# Editing a minibinder against a DUF2087 domain-containing protein

Target, a DUF2087 domain-containing protein from Micromonospora: MSPDVILRSIADPRRLRALAAVVLGARSIADITRATGLSPREAAAAVRRLQQAGLVESDGAGLRPAYEKLRAVAADDGAVATESDVPQPLRPFVRDGRLVSMPAQQSKRRALLEHLTEVSFDADAVYSEPEVDDRLRRWCEGSSVDHVSVRRYLVEAEFLVRAGGVYARDRARLPAATAAEQHVTAMGLR

Starting binder: DDDDDDDDDDDAAAVSLADIQESLDYLPDFIKEVEENGIGSGEPSEMLRSIYRLLLRARRRAASSS

The two are predicted to dock like this:
């Protein structure tokens, strides 16, 4: 299953909404229409395409996500980037979608961190420390650079900001810190 | 009827910046809901985040090509 097939299957908002409904427990076309607002025809077409891509299965109990295939998408996302996706000055530091080494020059280091931030984190989202670490760990897999160092660099360069273990690209996005801080602090103390 | 329509997929012909952005607008709230409901011991949310990153890459490529 190639990333292009998966991307074409999920780039359509209708199919993405249908997949989302199945993940949340929708088992039938009727469940999907109720959850998404799609017509029965649209929901059936979306399910057919998701099944063809291997993202949704049908068993005796109805529709379900193909968790093995979804896990493969996650692994593939972390494993592959073409060199054309990486700005040319940064290519010595990135190979096969993974960080090879951290630049010693400040300008290249900042540019690399900026690129990594743009690829890994949405400007409108907040993240827990484990969510940040999971993304960075994939970047650092098989590398001498560890993900904790990369996280520190991102914070020091202000590409990520944090309050109580909640991370965002923009400080204005940090939510009500009390509940989020307690949640992330509890996860971080493990 | 169901044997060759893969090549006529509307997504392949119509994967647009607007469609990509609509999907990107949807996913964060959905991922949060999946996590809050504890669905799948975290695997579904991780996979949806990977899909989100793929969409961000697609958006960046589409923006760079214009």
């Amino acid at each position: 299953m190639s990333p292009d097939v998966i991307l074409r299957s999920i780039a359509d908002p209708r199919r993405l909404r249908a997949l989302a409904a199945v993940v949340l427990g929708a088992r039938s076309i009727a469940d999907i229409t109720r959850a998404t607002g799609l017509s029965p025809r649209e929901a059936a077409a979306a399910v057919r395409r998701l099944q063809q891509a291997g993202l949704v299965e049908s068993d005796g109990a109805g529709l379900r996500p193909a968790y093995e295939k979804l896990r493969a998408v996650a692994a593939d996302d972390g494993a592959v980037a073409t060199e054309s996706d990486v700005p040319q000055p940064l290519r010595p530091f990135v190979r096969d979608g993974r960080l090879v080494s951290m630049p010693a020059q400040q300008s290249k280091r900042r540019a690399l961190l900026e690129h990594l931030t743009e690829v890994s984190f949405d400007a409108d989202a907040v993240y827990s420390e484990p969510e940040v670490d999971d993304r960075l760990r994939r970047w650092c897999e098989g590398s001498s650079v560890d993900h904790v160092s990369v996280r520190r660099y991102l914070v020091e360069a202000e590409f990520l900001v944090r309050a109580g273990g909640v991370y965002a690209r923009d400080r204005a996005r940090l939510p009500a810190a009390t509940a989020a801080e307690q949640h992330v602090t509890a996860m971080g103390l493990r | 009827d169901d044997d060759d329509d893969d090549d006529d997929d509307d997504d392949a012909a119509a994967v647009s910046l607007a469609d990509i952005q609509e999907s990107l607008d949807y996913l964060p709230d959905f991922i949060k809901e999946v996590e809050e409901n504890g669905i799948g011991s975290g695997e579904p949310s991780e996979m949806l985040r990977s899909i989100y990153r793929l969409l961000l890459r697609a958006r960046r490529r589409a923006a760079s090509s214009s």

All structures and binding outcomes here are computed predictions, not measurements.

## Step 1: p.Ser50Asn and p.Leu54Asn

Owing to p.Ser50Asn and p.Leu54Asn, the predicted complex weakens relative to the parent, the best design so far. In the parent's second helix, Ser50 rests on target Ala74 and Leu54 on target Asp77. The variant cannot be placed reliably. Losing leucine's nonpolar surface may hurt, but the two edits cannot be separated. Neither is kept.

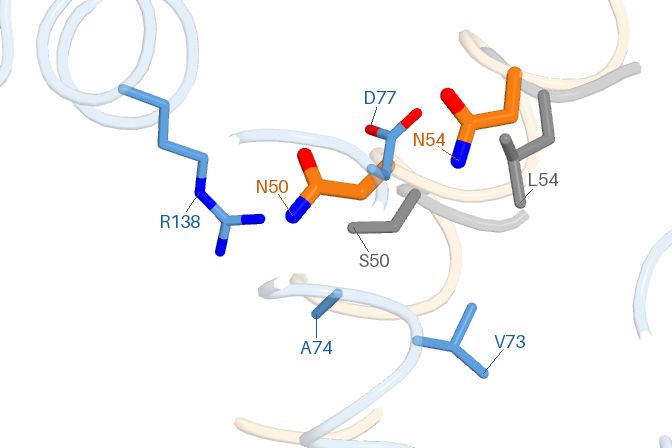
Binder p.Ser50Asn and p.Leu54Asn near target Ala74 and Asp77, with old side chains gray, new ones orange and target residues blue. Here and below, any dashes link polar atoms that lie close in one sampled model; the text counts only contacts that most of the models share.

## Step 2: p.Ala12Lys, p.Leu27Pro, p.Arg49Gln and p.Arg61Glu

This variant's predicted grip on the target is looser than before, and its position is uncertain. In the parent, Leu27 touches target Leu16 and Arg61 forms a salt bridge with target Asp85, while Ala12 and Arg49 contribute little. Proline could disrupt the first helix, and Glu61 could repel the aspartate. All four edits are dropped.

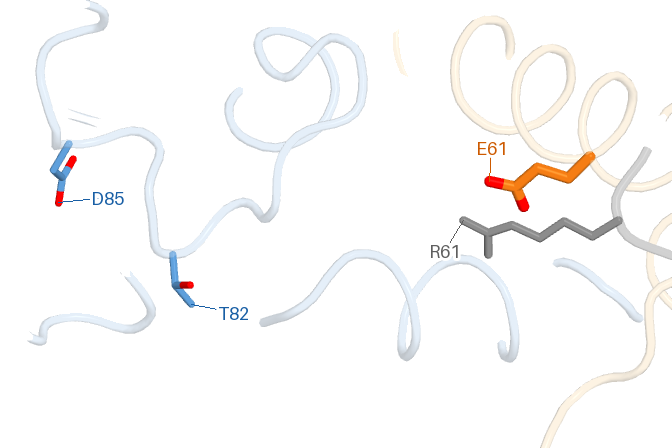
Binder p.Arg61Glu beside target Thr82 and Asp85.

## Step 3: p.Arg53Ala

When placed in the parent, p.Arg53Ala unfavorably shifts predicted binding. Binder Arg53 lies against target Asp77 and pairs with its charge, although target Arg135 and Arg138 are close. With alanine, no dependable arrangement emerges, suggesting that the long, charged side chain is worth more than the nearby repulsion costs. Arg53 stays.

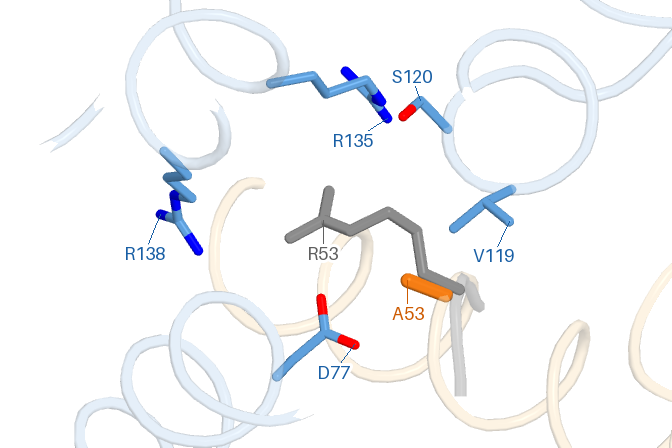
Binder p.Arg53Ala near target Asp77, Arg135 and Arg138.

## Step 4: p.Asp9Glu, p.Val15Glu, p.Ser23Leu and p.Val34Ile

With these edits, the modelled complex weakens and its geometry becomes unclear. The parent's Asp9 pairs with target Arg15 and Arg49, Val15 touches target Arg8 and Ala11, and Val34 grazes the target. Binder Ser23 hydrogen-bonds to the backbone of target Ala11, which a leucine side chain cannot do. That loss or the new charge at binder position 15 may be responsible. The parent stands.

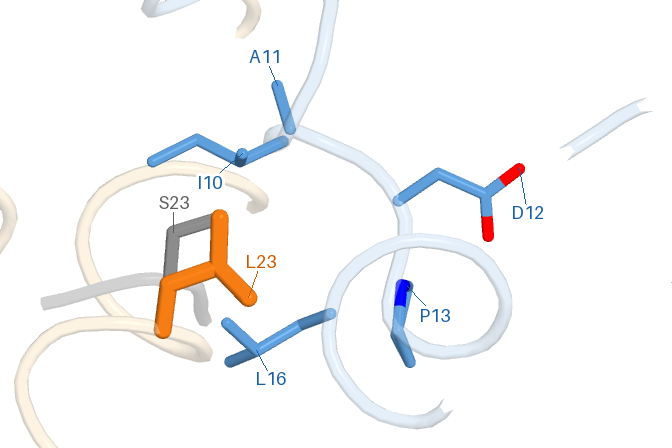
Binder p.Ser23Leu beside target Ile10, Ala11 and Pro13.

## Step 5: p.Asp11Asn and p.Phe30Trp

The double variant's grip is predicted to be looser than the parent's. Binder Asp11 only brushes target Arg8, whereas Phe30, in the first helix, covers target Ala20, Val23 and Leu24. Tryptophan may be too bulky for this nonpolar patch, though there is no trustworthy placement to confirm it. Both edits are discarded.

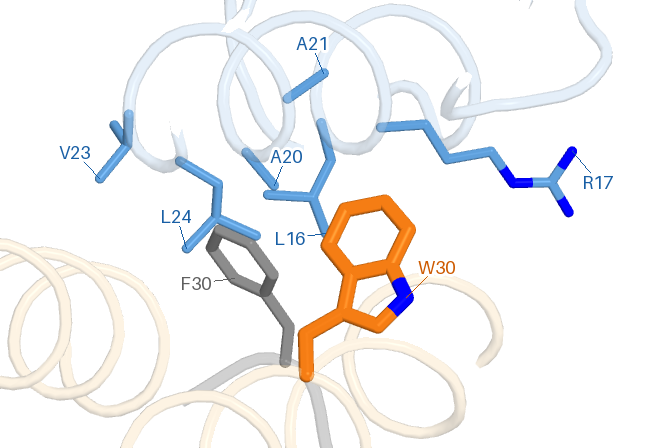
Binder p.Phe30Trp by target Ala20, Val23 and Leu24.

## Step 6: p.Asp2Pro, p.Asp19Glu, p.Leu27Glu and p.Glu46Leu

These edits shift computed binding unfavorably and leave the docking unresolved. In the parent, Asp2 makes no lasting contact and Asp19 touches target Pro13. Binder Glu27 would bring charge to the spot where leucine meets target Leu16, and binder Leu46 forfeits a salt bridge to target Arg138. Either could plausibly cost binding. None of the edits goes forward.

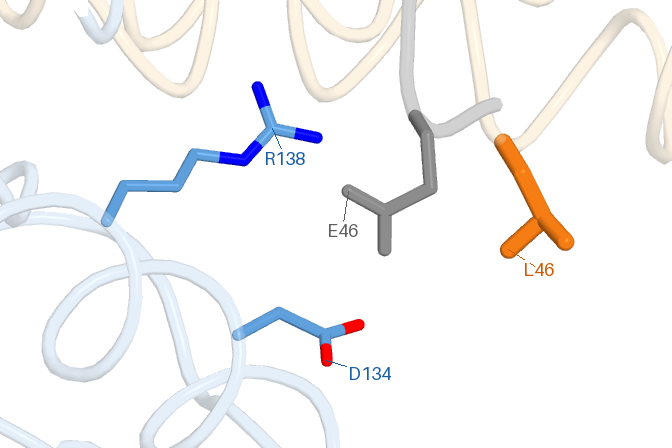
Binder p.Glu46Leu near target Asp134 and Arg138.

## Step 7: p.Ala12Glu and p.Tyr52Phe

After p.Ala12Glu and p.Tyr52Phe, the predicted complex holds about as well as before. Binder position 12 still skims target Arg8, and neither ring at 52 engages the target steadily, which probably explains the indifference. The binder moves, with its Arg57 trading a hydrogen bond to target Val80's backbone for a salt bridge with target Asp77. The parent is retained.

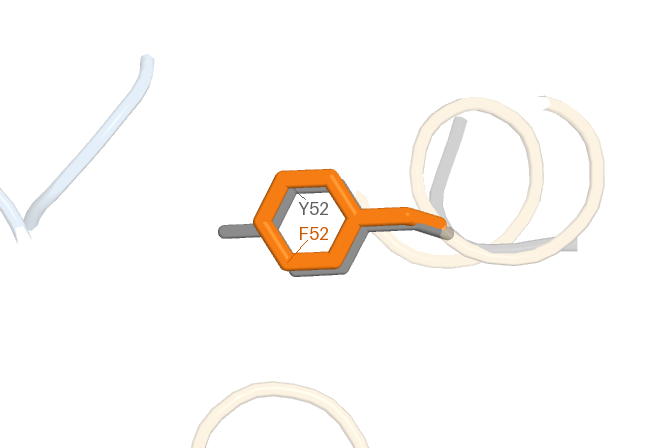
Binder p.Tyr52Phe, with no target residue near enough to draw.

## Step 8: p.Ile51Glu

The p.Ile51Glu variant's expected grip is looser than before. Binder Ile51, in the second helix, sits against target Ile10, while the glutamate version finds no convincing fit. A carboxylate here would probably shed water without gaining a charged partner among the nonpolar target residues. Ile51 stays.

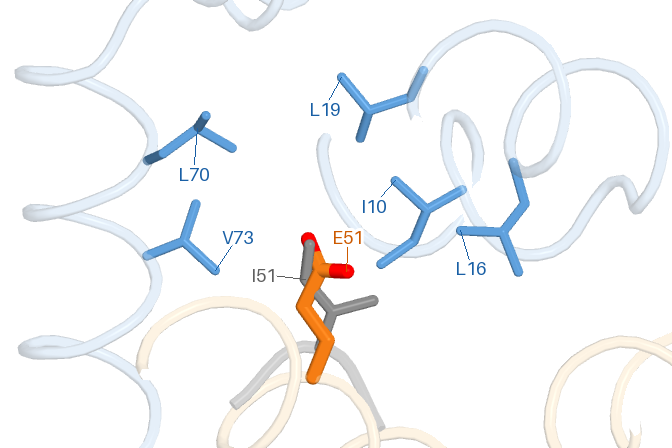
Binder p.Ile51Glu among target Ile10, Leu16, Leu19, Leu70 and Val73.

## Step 9: p.Asp2Glu, p.Asp9Glu, p.Tyr26Asp and p.Arg49Glu

Placed in the parent, these edits leave predicted binding roughly where it was. Binder Tyr26 lies across target Leu16, Arg17 and Ala20; aspartate exchanges that packing for a salt bridge with Arg17. Binder position 9 loses its salt bridges, and 2 and 49 remain unengaged. As the binder shifts, its Val34 reaches target Leu24 and its Leu48 reaches target Ala20, so gains may offset losses. The edits are not adopted.

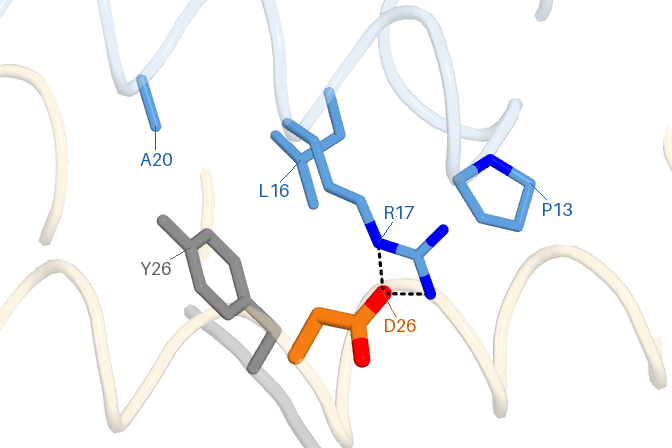
Binder p.Tyr26Asp beside target Leu16, Arg17 and Ala20.

## Step 10: p.Asp6Trp, p.Asp19Thr, p.Arg49Asp and p.Leu54Lys

Owing to this combination, the computed complex weakens, with no settled orientation. The parent's Asp6 and Arg49 have little or no target contact, while its Asp19 meets target Pro13 and Leu54 meets target Asp77. Lysine might seem a good partner for that aspartate, yet this is another unfavorable set with a polar residue at 54. The cause is not isolated, and the set is dropped.

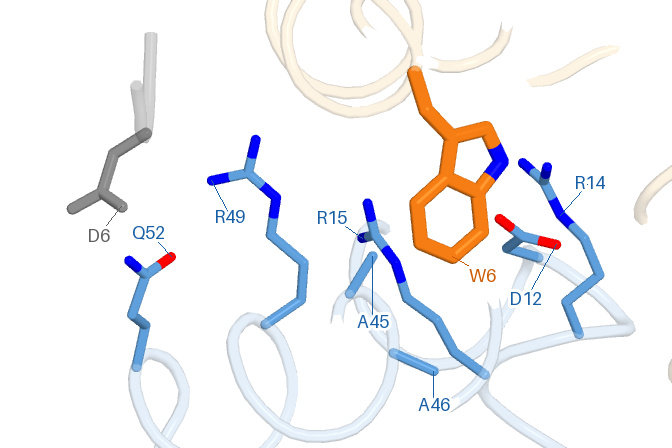
Binder p.Asp6Trp near target Arg15, Arg49 and Gln52.

## Step 11: p.Ser23Tyr, p.Phe30Ile, p.Met47Leu and p.Ser50Leu

This variant's modelled grip is looser than before, and its contacts cannot be assigned. All four binder positions touch the target in the parent: Ser23 at Ala11's backbone, Phe30 at Ala20, Val23 and Leu24, Met47 at Tyr67, Leu70 and Arg71, and Ser50 at Ala74. Enlarging both serines may crowd the interface, though any of the edits could contribute. The parent is unchanged.

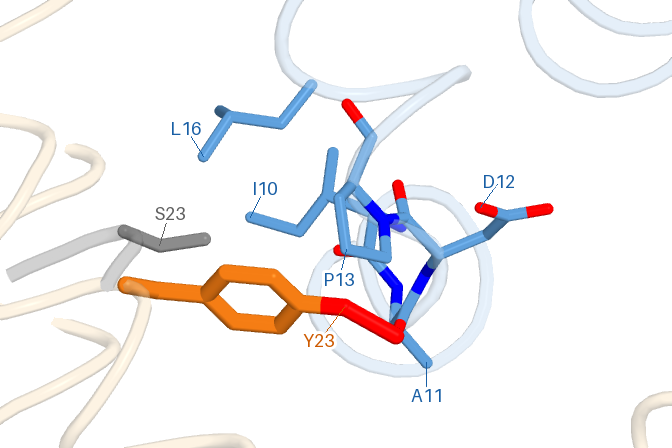
Binder p.Ser23Tyr beside target Ile10, Ala11 and Pro13.

## Step 12: p.Ser23Asn

Introduced into the parent, p.Ser23Asn favorably shifts predicted binding. Serine hydrogen-bonds to the backbone of target Ala11; asparagine bonds to the backbones of both Ile10 and Ala11 and also touches target Pro13 and Leu16. A compact amide seems to supply reach that serine lacks and backbone bonding that leucine or tyrosine would struggle to match. The binder resettles, bringing its Leu54 onto target Ile6 and its Leu55 off target Ala11. This variant becomes the parent.

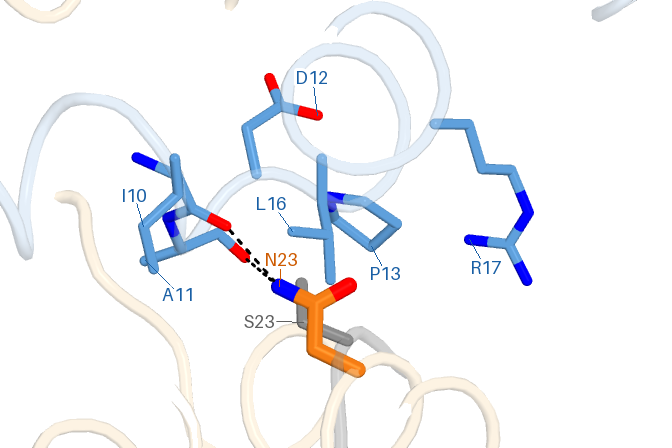
Binder p.Ser23Asn beside target Ile10, Ala11, Pro13 and Leu16.

## Step 13: p.Phe30Leu and p.Leu54Phe

Owing to p.Phe30Leu and p.Leu54Phe, the predicted complex strengthens greatly. Where binder Leu54 touches only target Ile6, phenylalanine contacts Pro3, Ile6, Leu7, Ile10 and Val73, apparently filling a hydrophobic pocket. Binder position 30 keeps target Leu24 but gives up Ala20 and Val23. In the shifted complex, binder Leu48 takes up target Ala20, Val34 meets target Leu24, and Glu46 pairs with target Arg71. This step alone cannot divide the credit, and both edits carry forward.

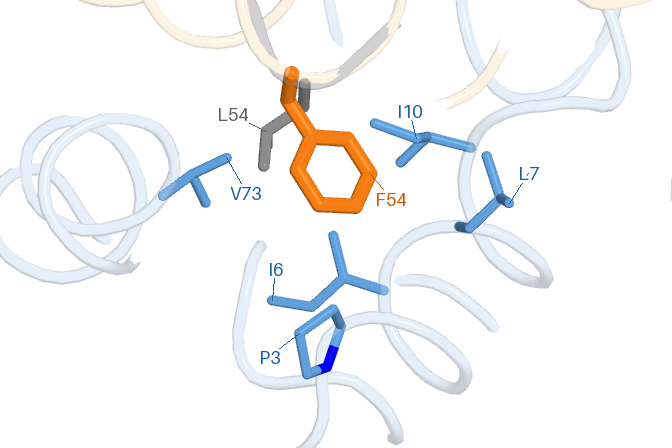
Binder p.Leu54Phe among target Pro3, Ile6, Leu7, Ile10 and Val73.

## Step 14: p.Asp10Ala, p.Asp29Arg, p.Glu35Val and p.Asn37Lys

The variant's predicted grip is tighter than before. None of these binder positions has a steady target contact in the parent, and only Val35 gains one, against target Val126. Binder Arg57 also acquires a hydrogen bond to target Ala74's backbone. The new nonpolar contact may help, as may making a very acidic binder less negative, but no edit is tested alone. All four enter the parent.

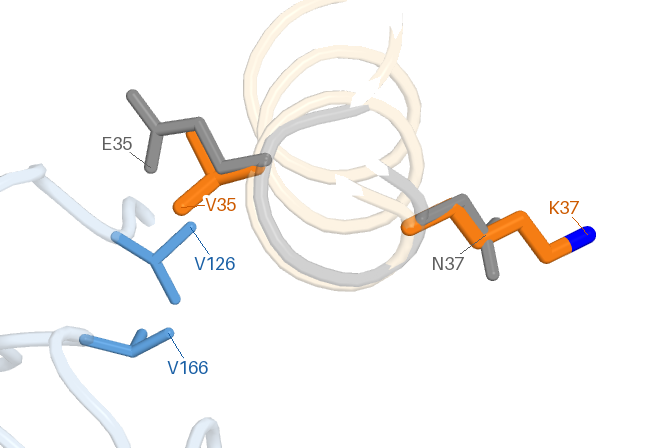
Binder p.Glu35Val and p.Asn37Lys with target Val126 and Val166.

## Step 15: p.Phe54Leu

When placed in the parent, p.Phe54Leu shifts expected binding unfavorably. Leucine keeps target Pro3 and Ile6 but loses Leu7, Ile10 and Val73. The binder moves, and although its Tyr26 and Leu30 gain target Ala20, its Val34, Met47 and Leu48 each lose a contact. This reversal isolates a benefit of Phe54, probably because the larger ring fills the pocket more fully. Phe54 stays.

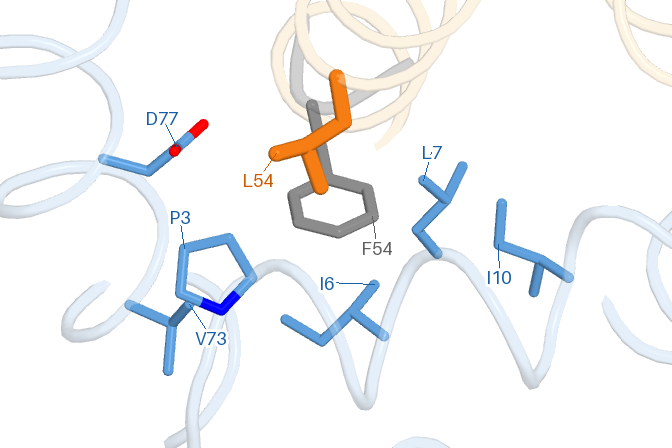
Binder p.Phe54Leu among target Pro3, Ile6, Leu7, Ile10 and Val73.

## Step 16: p.Asp19Tyr and p.Met47Tyr

With p.Asp19Tyr and p.Met47Tyr, the modelled complex weakens. Binder Tyr19 adds target Ala11 to the existing Pro13 contact. Binder Tyr47 retains methionine's contacts with target Val23, Pro65, Tyr67 and Leu70, adding Leu19 and a hydrogen bond to the backbone of target Leu55. However, the binder shifts: its Asn23 loses the bond to target Ala11, and its Val34 and Leu48 lose packing. The bulky rings may gain locally at the expense of the overall fit. Neither is kept.

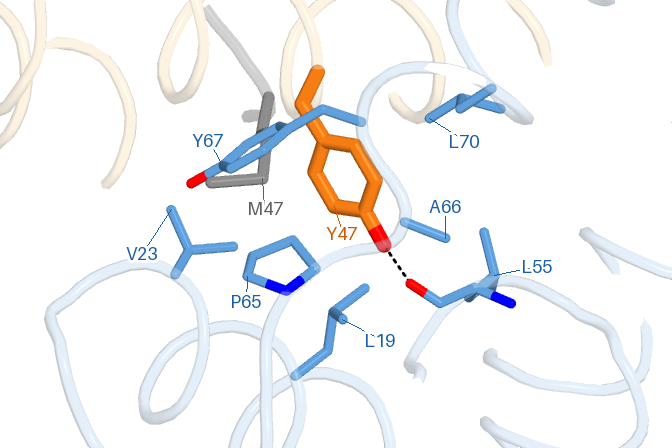
Binder p.Met47Tyr among target Leu19, Val23, Leu55, Tyr67 and Leu70.

## The best design

The step 14 design is best overall, with a confidently modelled interface and far better predicted binding than the start. It carries p.Asp10Ala, p.Ser23Asn, p.Asp29Arg, p.Phe30Leu, p.Glu35Val, p.Asn37Lys and p.Leu54Phe.

Final binder: DDDDDDDDDADAAAVSLADIQENLDYLPRLIKEVVEKGIGSGEPSEMLRSIYRFLLRARRRAASSS

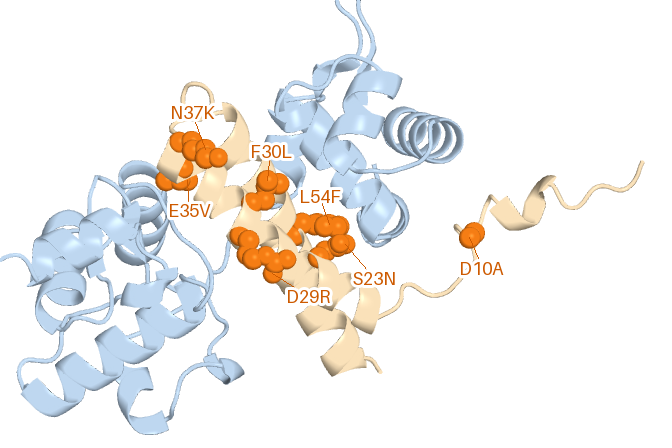
The final complex, with the target pale blue, the binder pale orange and side chains that differ from the start as orange spheres.

## What this target wants

The predictions favor a hydrophobic core supported by hydrogen bonds to the target's backbone. Single edits give the clearest evidence. Binder position 54 prefers phenylalanine to leucine in the pocket around target Ile6, Leu7, Ile10 and Val73. Position 23 prefers asparagine to serine, bonding to target Ile10 and Ala11. Position 51 favors a nonpolar side chain, which ends up against target Leu19 and Leu70. Arg53 is preferred to alanine in the starting design, though it finally rests on target Ala74 without its original salt bridge.

Less directly, the models favor medium-sized nonpolar residues at binder positions 27, 30, 34, 47 and 48, covering target Leu16, Ala20, Val23, Leu24 and Tyr67. Salt bridges border this core, including binder Glu22 with target Arg17, Glu46 with target Arg71 and Arg61 with target Asp77.

The predictions argue against charge at binder position 51. From combined edits only, they also caution against polar residues at 54, proline or charge at 27, leucine or tyrosine at 23, tryptophan at 30, and tyrosines at 19 and 47 together. Added contacts appear useful only when the rest of the interface stays well seated.